Designing a minibinder for a surface-adhesin protein E-like domain

The target is the surface-adhesin protein E-like domain-containing protein from a Burkholderiaceae bacterium: MDLREVNVFVLSNYVFQTSSGEKSVLVRQRLDCNRGRYKILAFKSFSKTNAKGNMIISNGVSKGWLYIAPRTPDSILQKIVCSG

The starting binder is: MDEEEERYYLILRMRDPDGKPRMETTFIIPFPNKADAERVARTVRREFPDVEPEPVSSPADLA

The two are predicted to dock like this:
Amino acid sequence: MDLREVNVFVLSNYVFQTSSGEKSVLVRQRLDCNRGRYKILAFKSFSKTNAKGNMIISNGVSKGWLYIAPRTPDSILQKIVCSG
Amino acid sequence: MDEEEERYYLILRMRDPDGKPRMETTFIIPFPNKADAERVARTVRREFPDVEPEPVSSPADLA
Repeated sequence: MDLREVNVFVLSNYVFQTSSGEKSVLVRQRLDCNRGRYKILAFKSFSKTNAKGNMIISNGVSKGWLYIAPRTPDSILQKIVCSG
Repeated sequence: MDEEEERYYLILRMRDPDGKPRMETTFIIPFPNKADAERVARTVRREFPDVEPEPVSSPADLA
């Protein structure tokens, strides 16, 4: 796969709910394969796993590009989708 | 859906080799067709044993 930028949804399920009652988070991110970085386009948190239940937070604010750290889930994603 | 041109998806579930993480991470990746998603899934099964791939036509989590 020879993709330059890839849109990806990242679903995170908490093993234990947060103090705010969150059990999952769904993040839409744009992955820049060439520079090894991503930015968050949207962030939503939910009261049940798998983005179910009540939406607790919904935010489209991005802080700009974040660089992928080694030995993180994002680094694995990069290897899989970015042909490198 | 903001990416209405994408019609198939690959779900990647990260297995924690050391037990129970505080958070379980799943990636949902759009592909233009089923064949492309399945091809990448086969590569993942071969090369990334700690990642569990699942090609799907409509992930329920993106409602």

All structures and binding effects described here are computed, not measured.

After M23E/F48Y, how well does the binder bind? Prediction: probably about as well as before, so the parent sequence stays. On the binder's second strand, Met23 lies against target Ser12 and Tyr14, whereas Glu23 makes a backbone hydrogen bond to target Asn13. In a binder loop, Tyr48 covers target Lys79 and Ile80 just as Phe48 does. Some contacts are lost elsewhere, with little net effect.

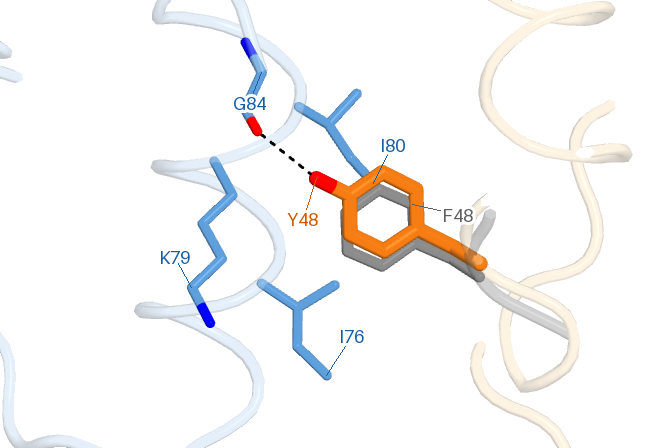
F48Y near target Ile76, Lys79 and Ile80, with the old side chain gray, the new one orange and the target's residues blue. Throughout, dashed lines are the polar contacts of just the one model drawn; some don't hold up in repeat predictions, and the text doesn't count them.

Does F27L help or harm binding? Prediction: it harms, and the variant is dropped. Phe27, on the binder's second strand, spans target Val8, Val10, Pro73 and Leu77, a hydrophobic patch where strand meets helix. Leucine reaches only Val10 and Leu77, which suggests that the patch needs the breadth of the ring.

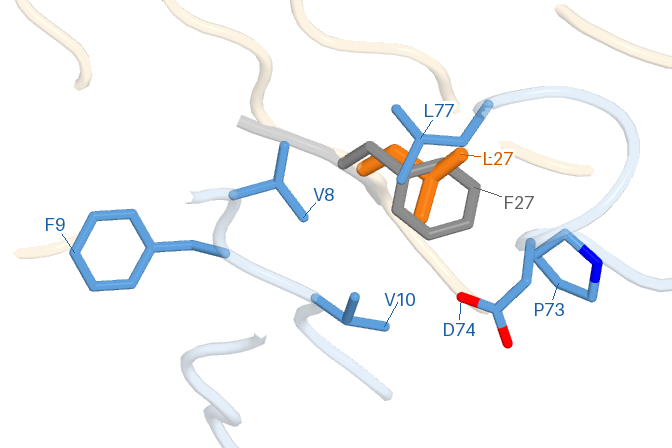
F27L with target Val8, Val10, Pro73 and Leu77.

If we introduce F27L/V44M, should we expect an improvement? Prediction: no, expect a steep decline. The variant has no reliably modelled position on the target and is discarded. Val44, on the binder's helix, normally rests against target Ile80. Since F27L alone costs less, the longer methionine may add crowding to an already weakened interface.

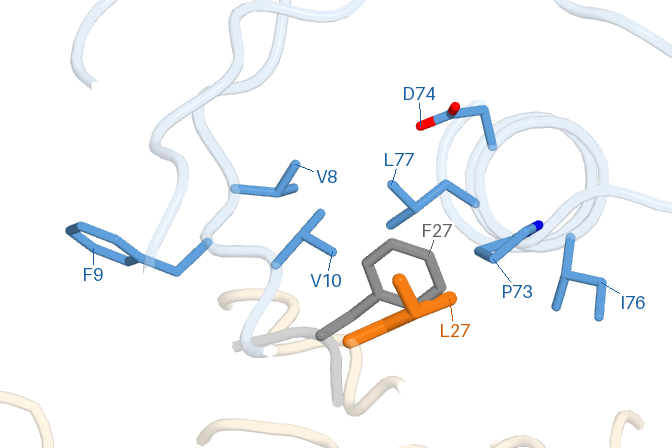
F27L shown among target Val8, Val10, Pro73, Ile76 and Leu77.

Does A63I sacrifice binding strength? Prediction: no, strength improves, and this variant becomes the parent sequence. Ala63, the binder's last residue, has no steady contact, but isoleucine reaches target Phe9. Binder Leu62 gives up target Phe9 and Leu26, while binder Phe48 gains target Ile76. The larger hydrophobic side chain probably anchors the tail better.

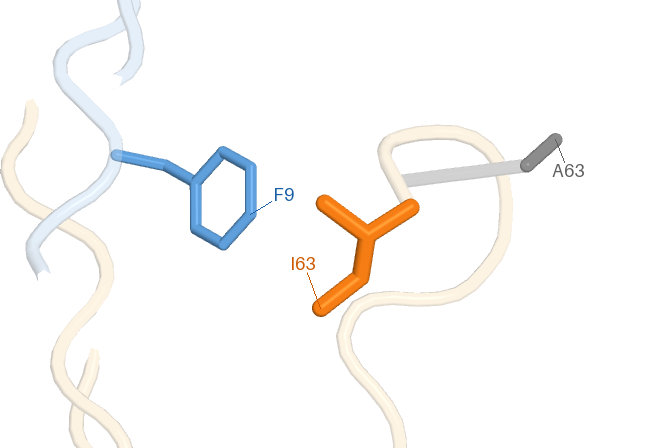
A63I beside target Phe9.

Relative to the parent sequence, would T25V raise or lower binding? Prediction: neither, most likely, and it is not kept. Thr25, on the binder's second strand, only grazes target Val10, Leu11 and Ser12. Valine trades the hydroxyl for a methyl group and also brushes target Pro73, but the contact remains light.

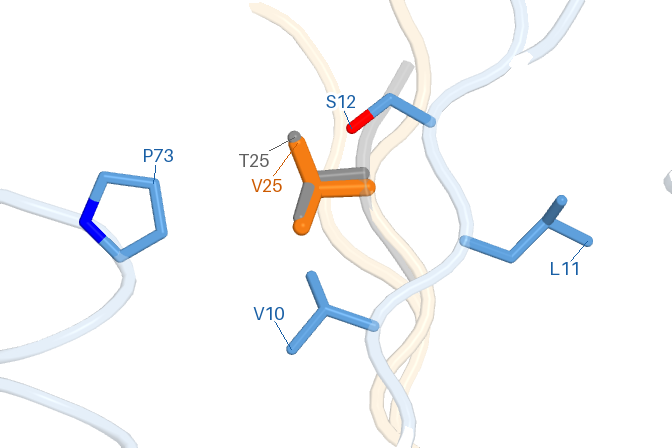
T25V with target Val10, Leu11, Ser12 and Pro73.

True or false: with V44A, the binder no longer binds as well as the parent sequence. Prediction: false; it binds about as well, and the parent stays. Alanine on the binder's helix still meets target Ile80, and binder Val40 and Val51 now contact that residue too, perhaps making up for the lost bulk.

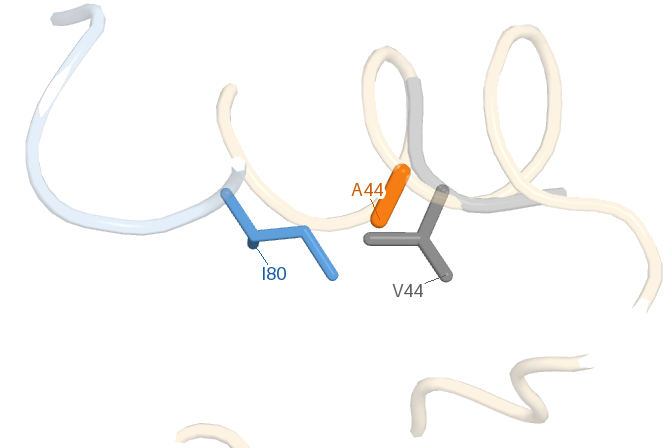
V44A next to target Ile80.

How well does the binder bind after E24L? Prediction: probably much as before, so Glu24 is retained. This position on the binder's strand pairs with target Asn13 through a backbone hydrogen bond, which leucine makes equally well. The side chain's charge appears to matter little.

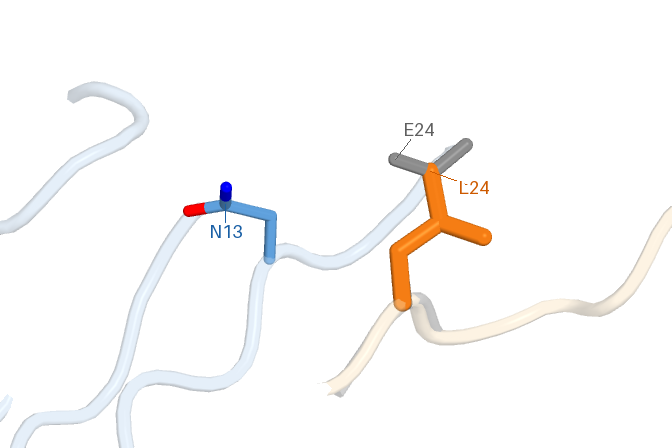
E24L opposite target Asn13.

Does T25V/L62I help or harm? Prediction: neither, really, and the parent sequence is unchanged. Binder Val25 skims target Val10, Leu11 and Ser12, as threonine does. In the binder's tail, Leu62 now rests on target Leu11, while Ile62 only brushes target Leu11, Leu26, Asn50 and Ala51. Close packing at position 62 seems dispensable.

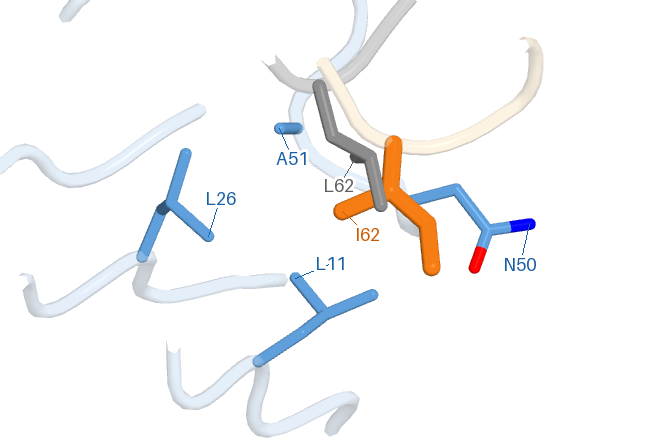
L62I near target Leu11, Leu26, Asn50 and Ala51.

Should we expect R22P/V40I to improve the binder? Prediction: no, expect no meaningful change, so neither is adopted. In the binder loop before the second strand, Pro22 keeps the backbone hydrogen bond from Arg22 to target Val15; proline has no amide hydrogen, but its carbonyl can still accept a bond. On the binder's helix, Ile40 stays as marginal to target Ile80 as Val40.

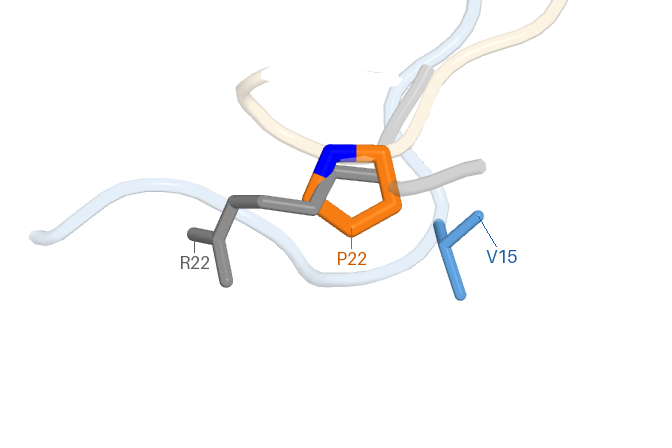
R22P beside target Val15.

Does I29F/L62M give up binding strength? Prediction: yes, a great deal, and the variant is rejected. On the binder's strand, Phe29 meets target Val8, Leu77 and Val81 as Ile29 does, and in the tail Met62 meets target Leu11 as Leu62 does. Binder Ile28, however, loses its packing against target Phe9. The ring may be too bulky and disturb the neighbouring strand residue, but neither replacement is tested alone.

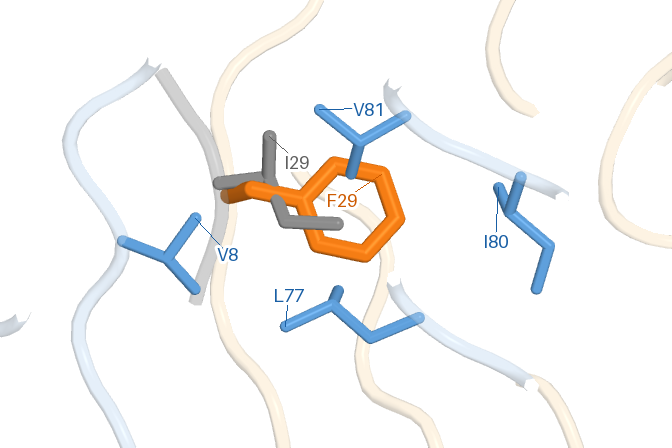
I29F with target Val8, Leu77, Ile80 and Val81.

Would F27A/I63F be expected to raise or lower binding? Prediction: lower it, most likely, so the parent sequence stands. Of the target patch under binder Phe27, alanine retains only Leu77. At the binder's tail, Phe63 leaves target Phe9 for Leu26 and makes a backbone hydrogen bond to target Lys52. The decline fits the earlier result of shrinking position 27, although the share due to Phe63 is unknown.

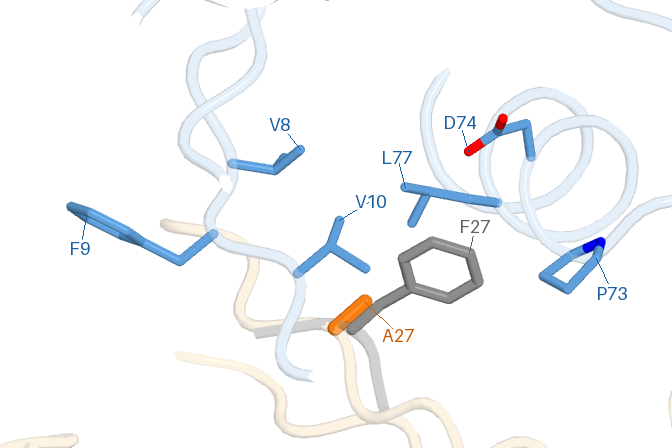
F27A with target Val8, Val10, Pro73 and Leu77.

True or false: I28K leaves the binder binding less well than the parent sequence. Prediction: true, and the variant is set aside. Ile28, on the binder's strand, both hydrogen-bonds to the backbone of target Phe9 and packs against that residue. Lysine keeps only the bond. A flexible, charged side chain probably covers the aromatic surface less well than compact isoleucine.

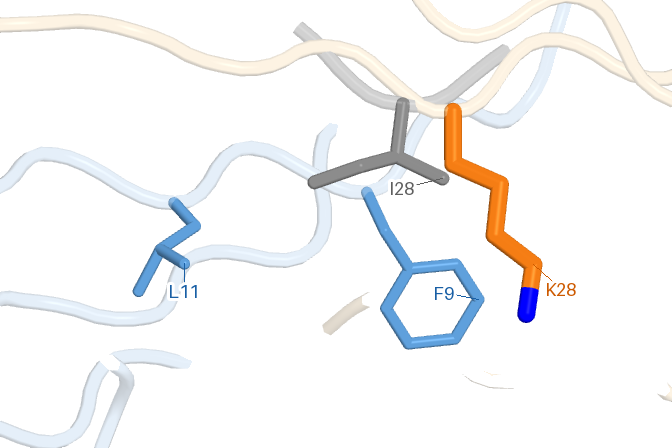
I28K near target Phe9 and Leu11.

After F27D/V44A, how well does the binder bind? Prediction: probably far less well, and the parent sequence stays. No dependable complex emerges, so there are no new contacts to compare. V44A alone is tolerated beside target Ile80, which points to binder Asp27. Burying its charge among target Val8, Val10, Pro73 and Leu77 would be costly.

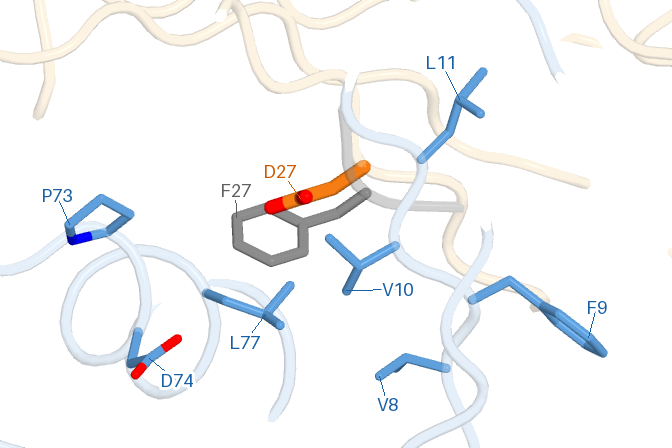
F27D among target Val8, Val10, Pro73 and Leu77.

Does M23A/E24L help or harm binding? Prediction: neither, really, so it is not carried forward. At the start of the binder's second strand, Ala23 keeps methionine's contact with target Tyr14 but loses Ser12. Binder Leu24 preserves the backbone bond to target Asn13. The long methionine side chain seems unnecessary.

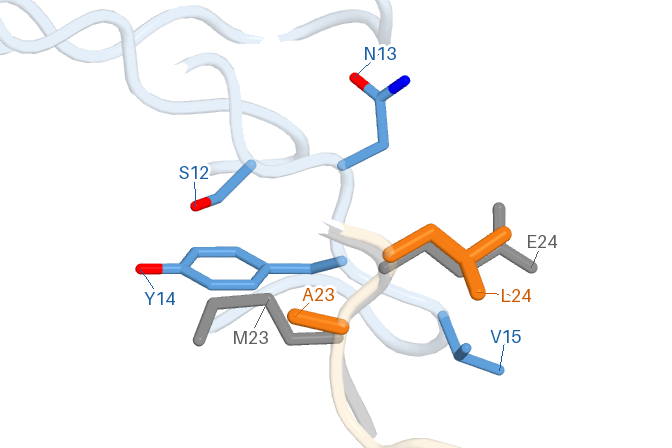
M23A/E24L alongside target Ser12, Asn13, Tyr14 and Val15.

If we introduce R22Q, should the binder improve? Prediction: no, expect little change, and Arg22 remains. Glutamine in this binder loop makes the same backbone hydrogen bond to target Val15. As with proline, the main chain appears sufficient in this arrangement.

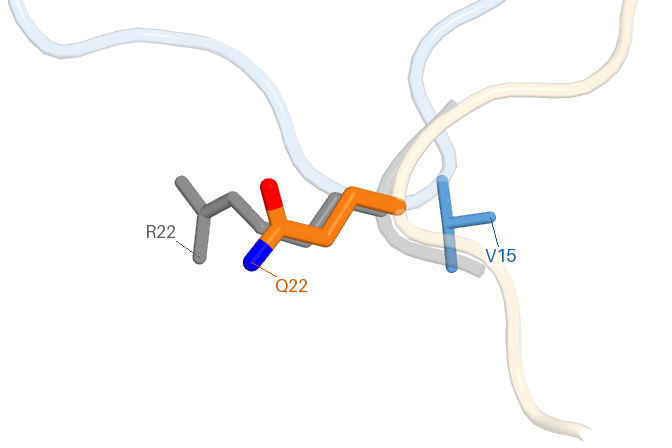
R22Q next to target Val15.

Does M23A/T25V sacrifice binding strength? Prediction: no, strength improves greatly, and this variant becomes the parent sequence. Binder position 23 leaves target Ser12 and Tyr14, and as alanine it bonds to the backbone of target Asn13 and lies against Val15. Binder Val25 adds a light touch on target Pro73. The adjoining binder loop gains contacts too: Pro17 meets target Pro73, Pro21 bonds to the backbone of target Val15, and Arg22 hydrogen-bonds to target Ser12. Since T25V alone and M23A with E24L change little, the two replacements may cooperate to let the loop settle differently.

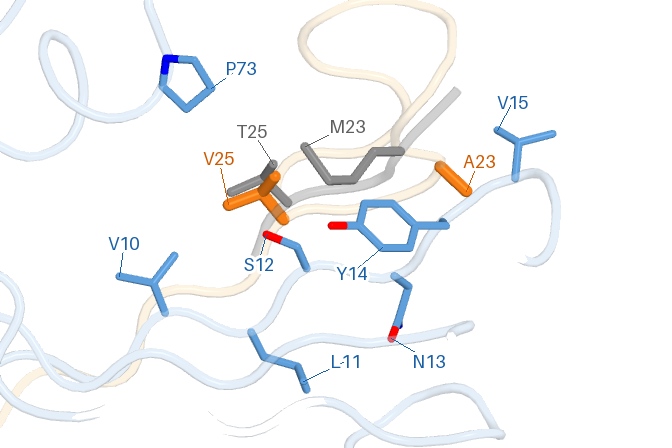
M23A/T25V with target Val10 through Val15 and Pro73.

Relative to the parent sequence, would I28F raise or lower binding? Prediction: lower it sharply, most likely, so Ile28 stays. Binder Phe28 keeps both the backbone bond and the packing with target Phe9. Binder Phe27 loses target Val8, while binder Val25 presses closer to target Pro73. The bulkier ring may shift the strand, but these small changes do not fully explain so large a drop.

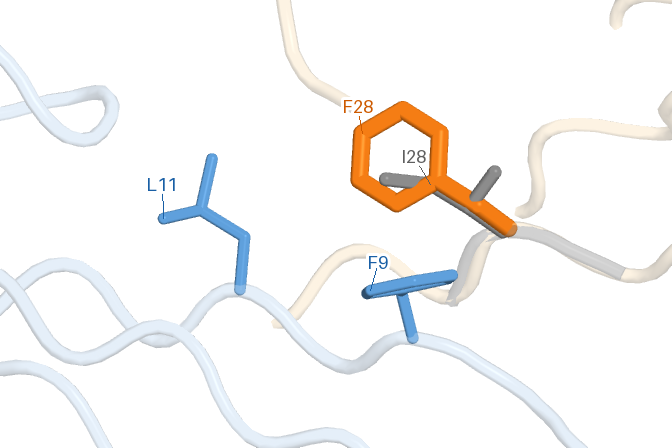
I28F near target Phe9 and Leu11.

The best design carries M23A/T25V/A63I and is predicted to bind far better than the starting binder, with a confidently modelled interface: MDEEEERYYLILRMRDPDGKPRAEVTFIIPFPNKADAERVARTVRREFPDVEPEPVSSPADLI

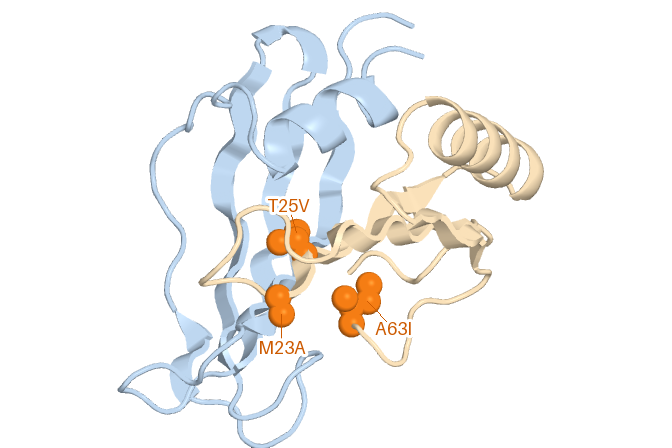
The final complex, with the target pale blue, the binder pale orange and the side chains that differ from the start as orange spheres.

For this target, the predictions favor a binder strand that pairs backbone to backbone with target Phe9, Leu11 and Asn13, extended by a loop that reaches Val15. Hydrophobic side chains on both faces support that pairing. On one face, binder Phe27 provides a broad ring for target Val8, Val10, Pro73 and Leu77, with binder Ile29 beside it against target Val8, Leu77 and Val81. On the other, binder Ile28 and Ile63 cover target Phe9 with branched aliphatic side chains. Binder Leu12, Met14, Val44 and Phe48 add nonpolar cover along the target helix, from Pro73 to Ile80.

The predictions also favor small Ala23 together with Val25. Binder positions 22, 24 and 40 tolerate the replacements tried, though only before that pair is introduced. They argue against a smaller or charged residue at binder position 27, and against lysine or phenylalanine at 28. Phenylalanine at 29 and methionine at 44 also call for caution, although each is seen only alongside another replacement.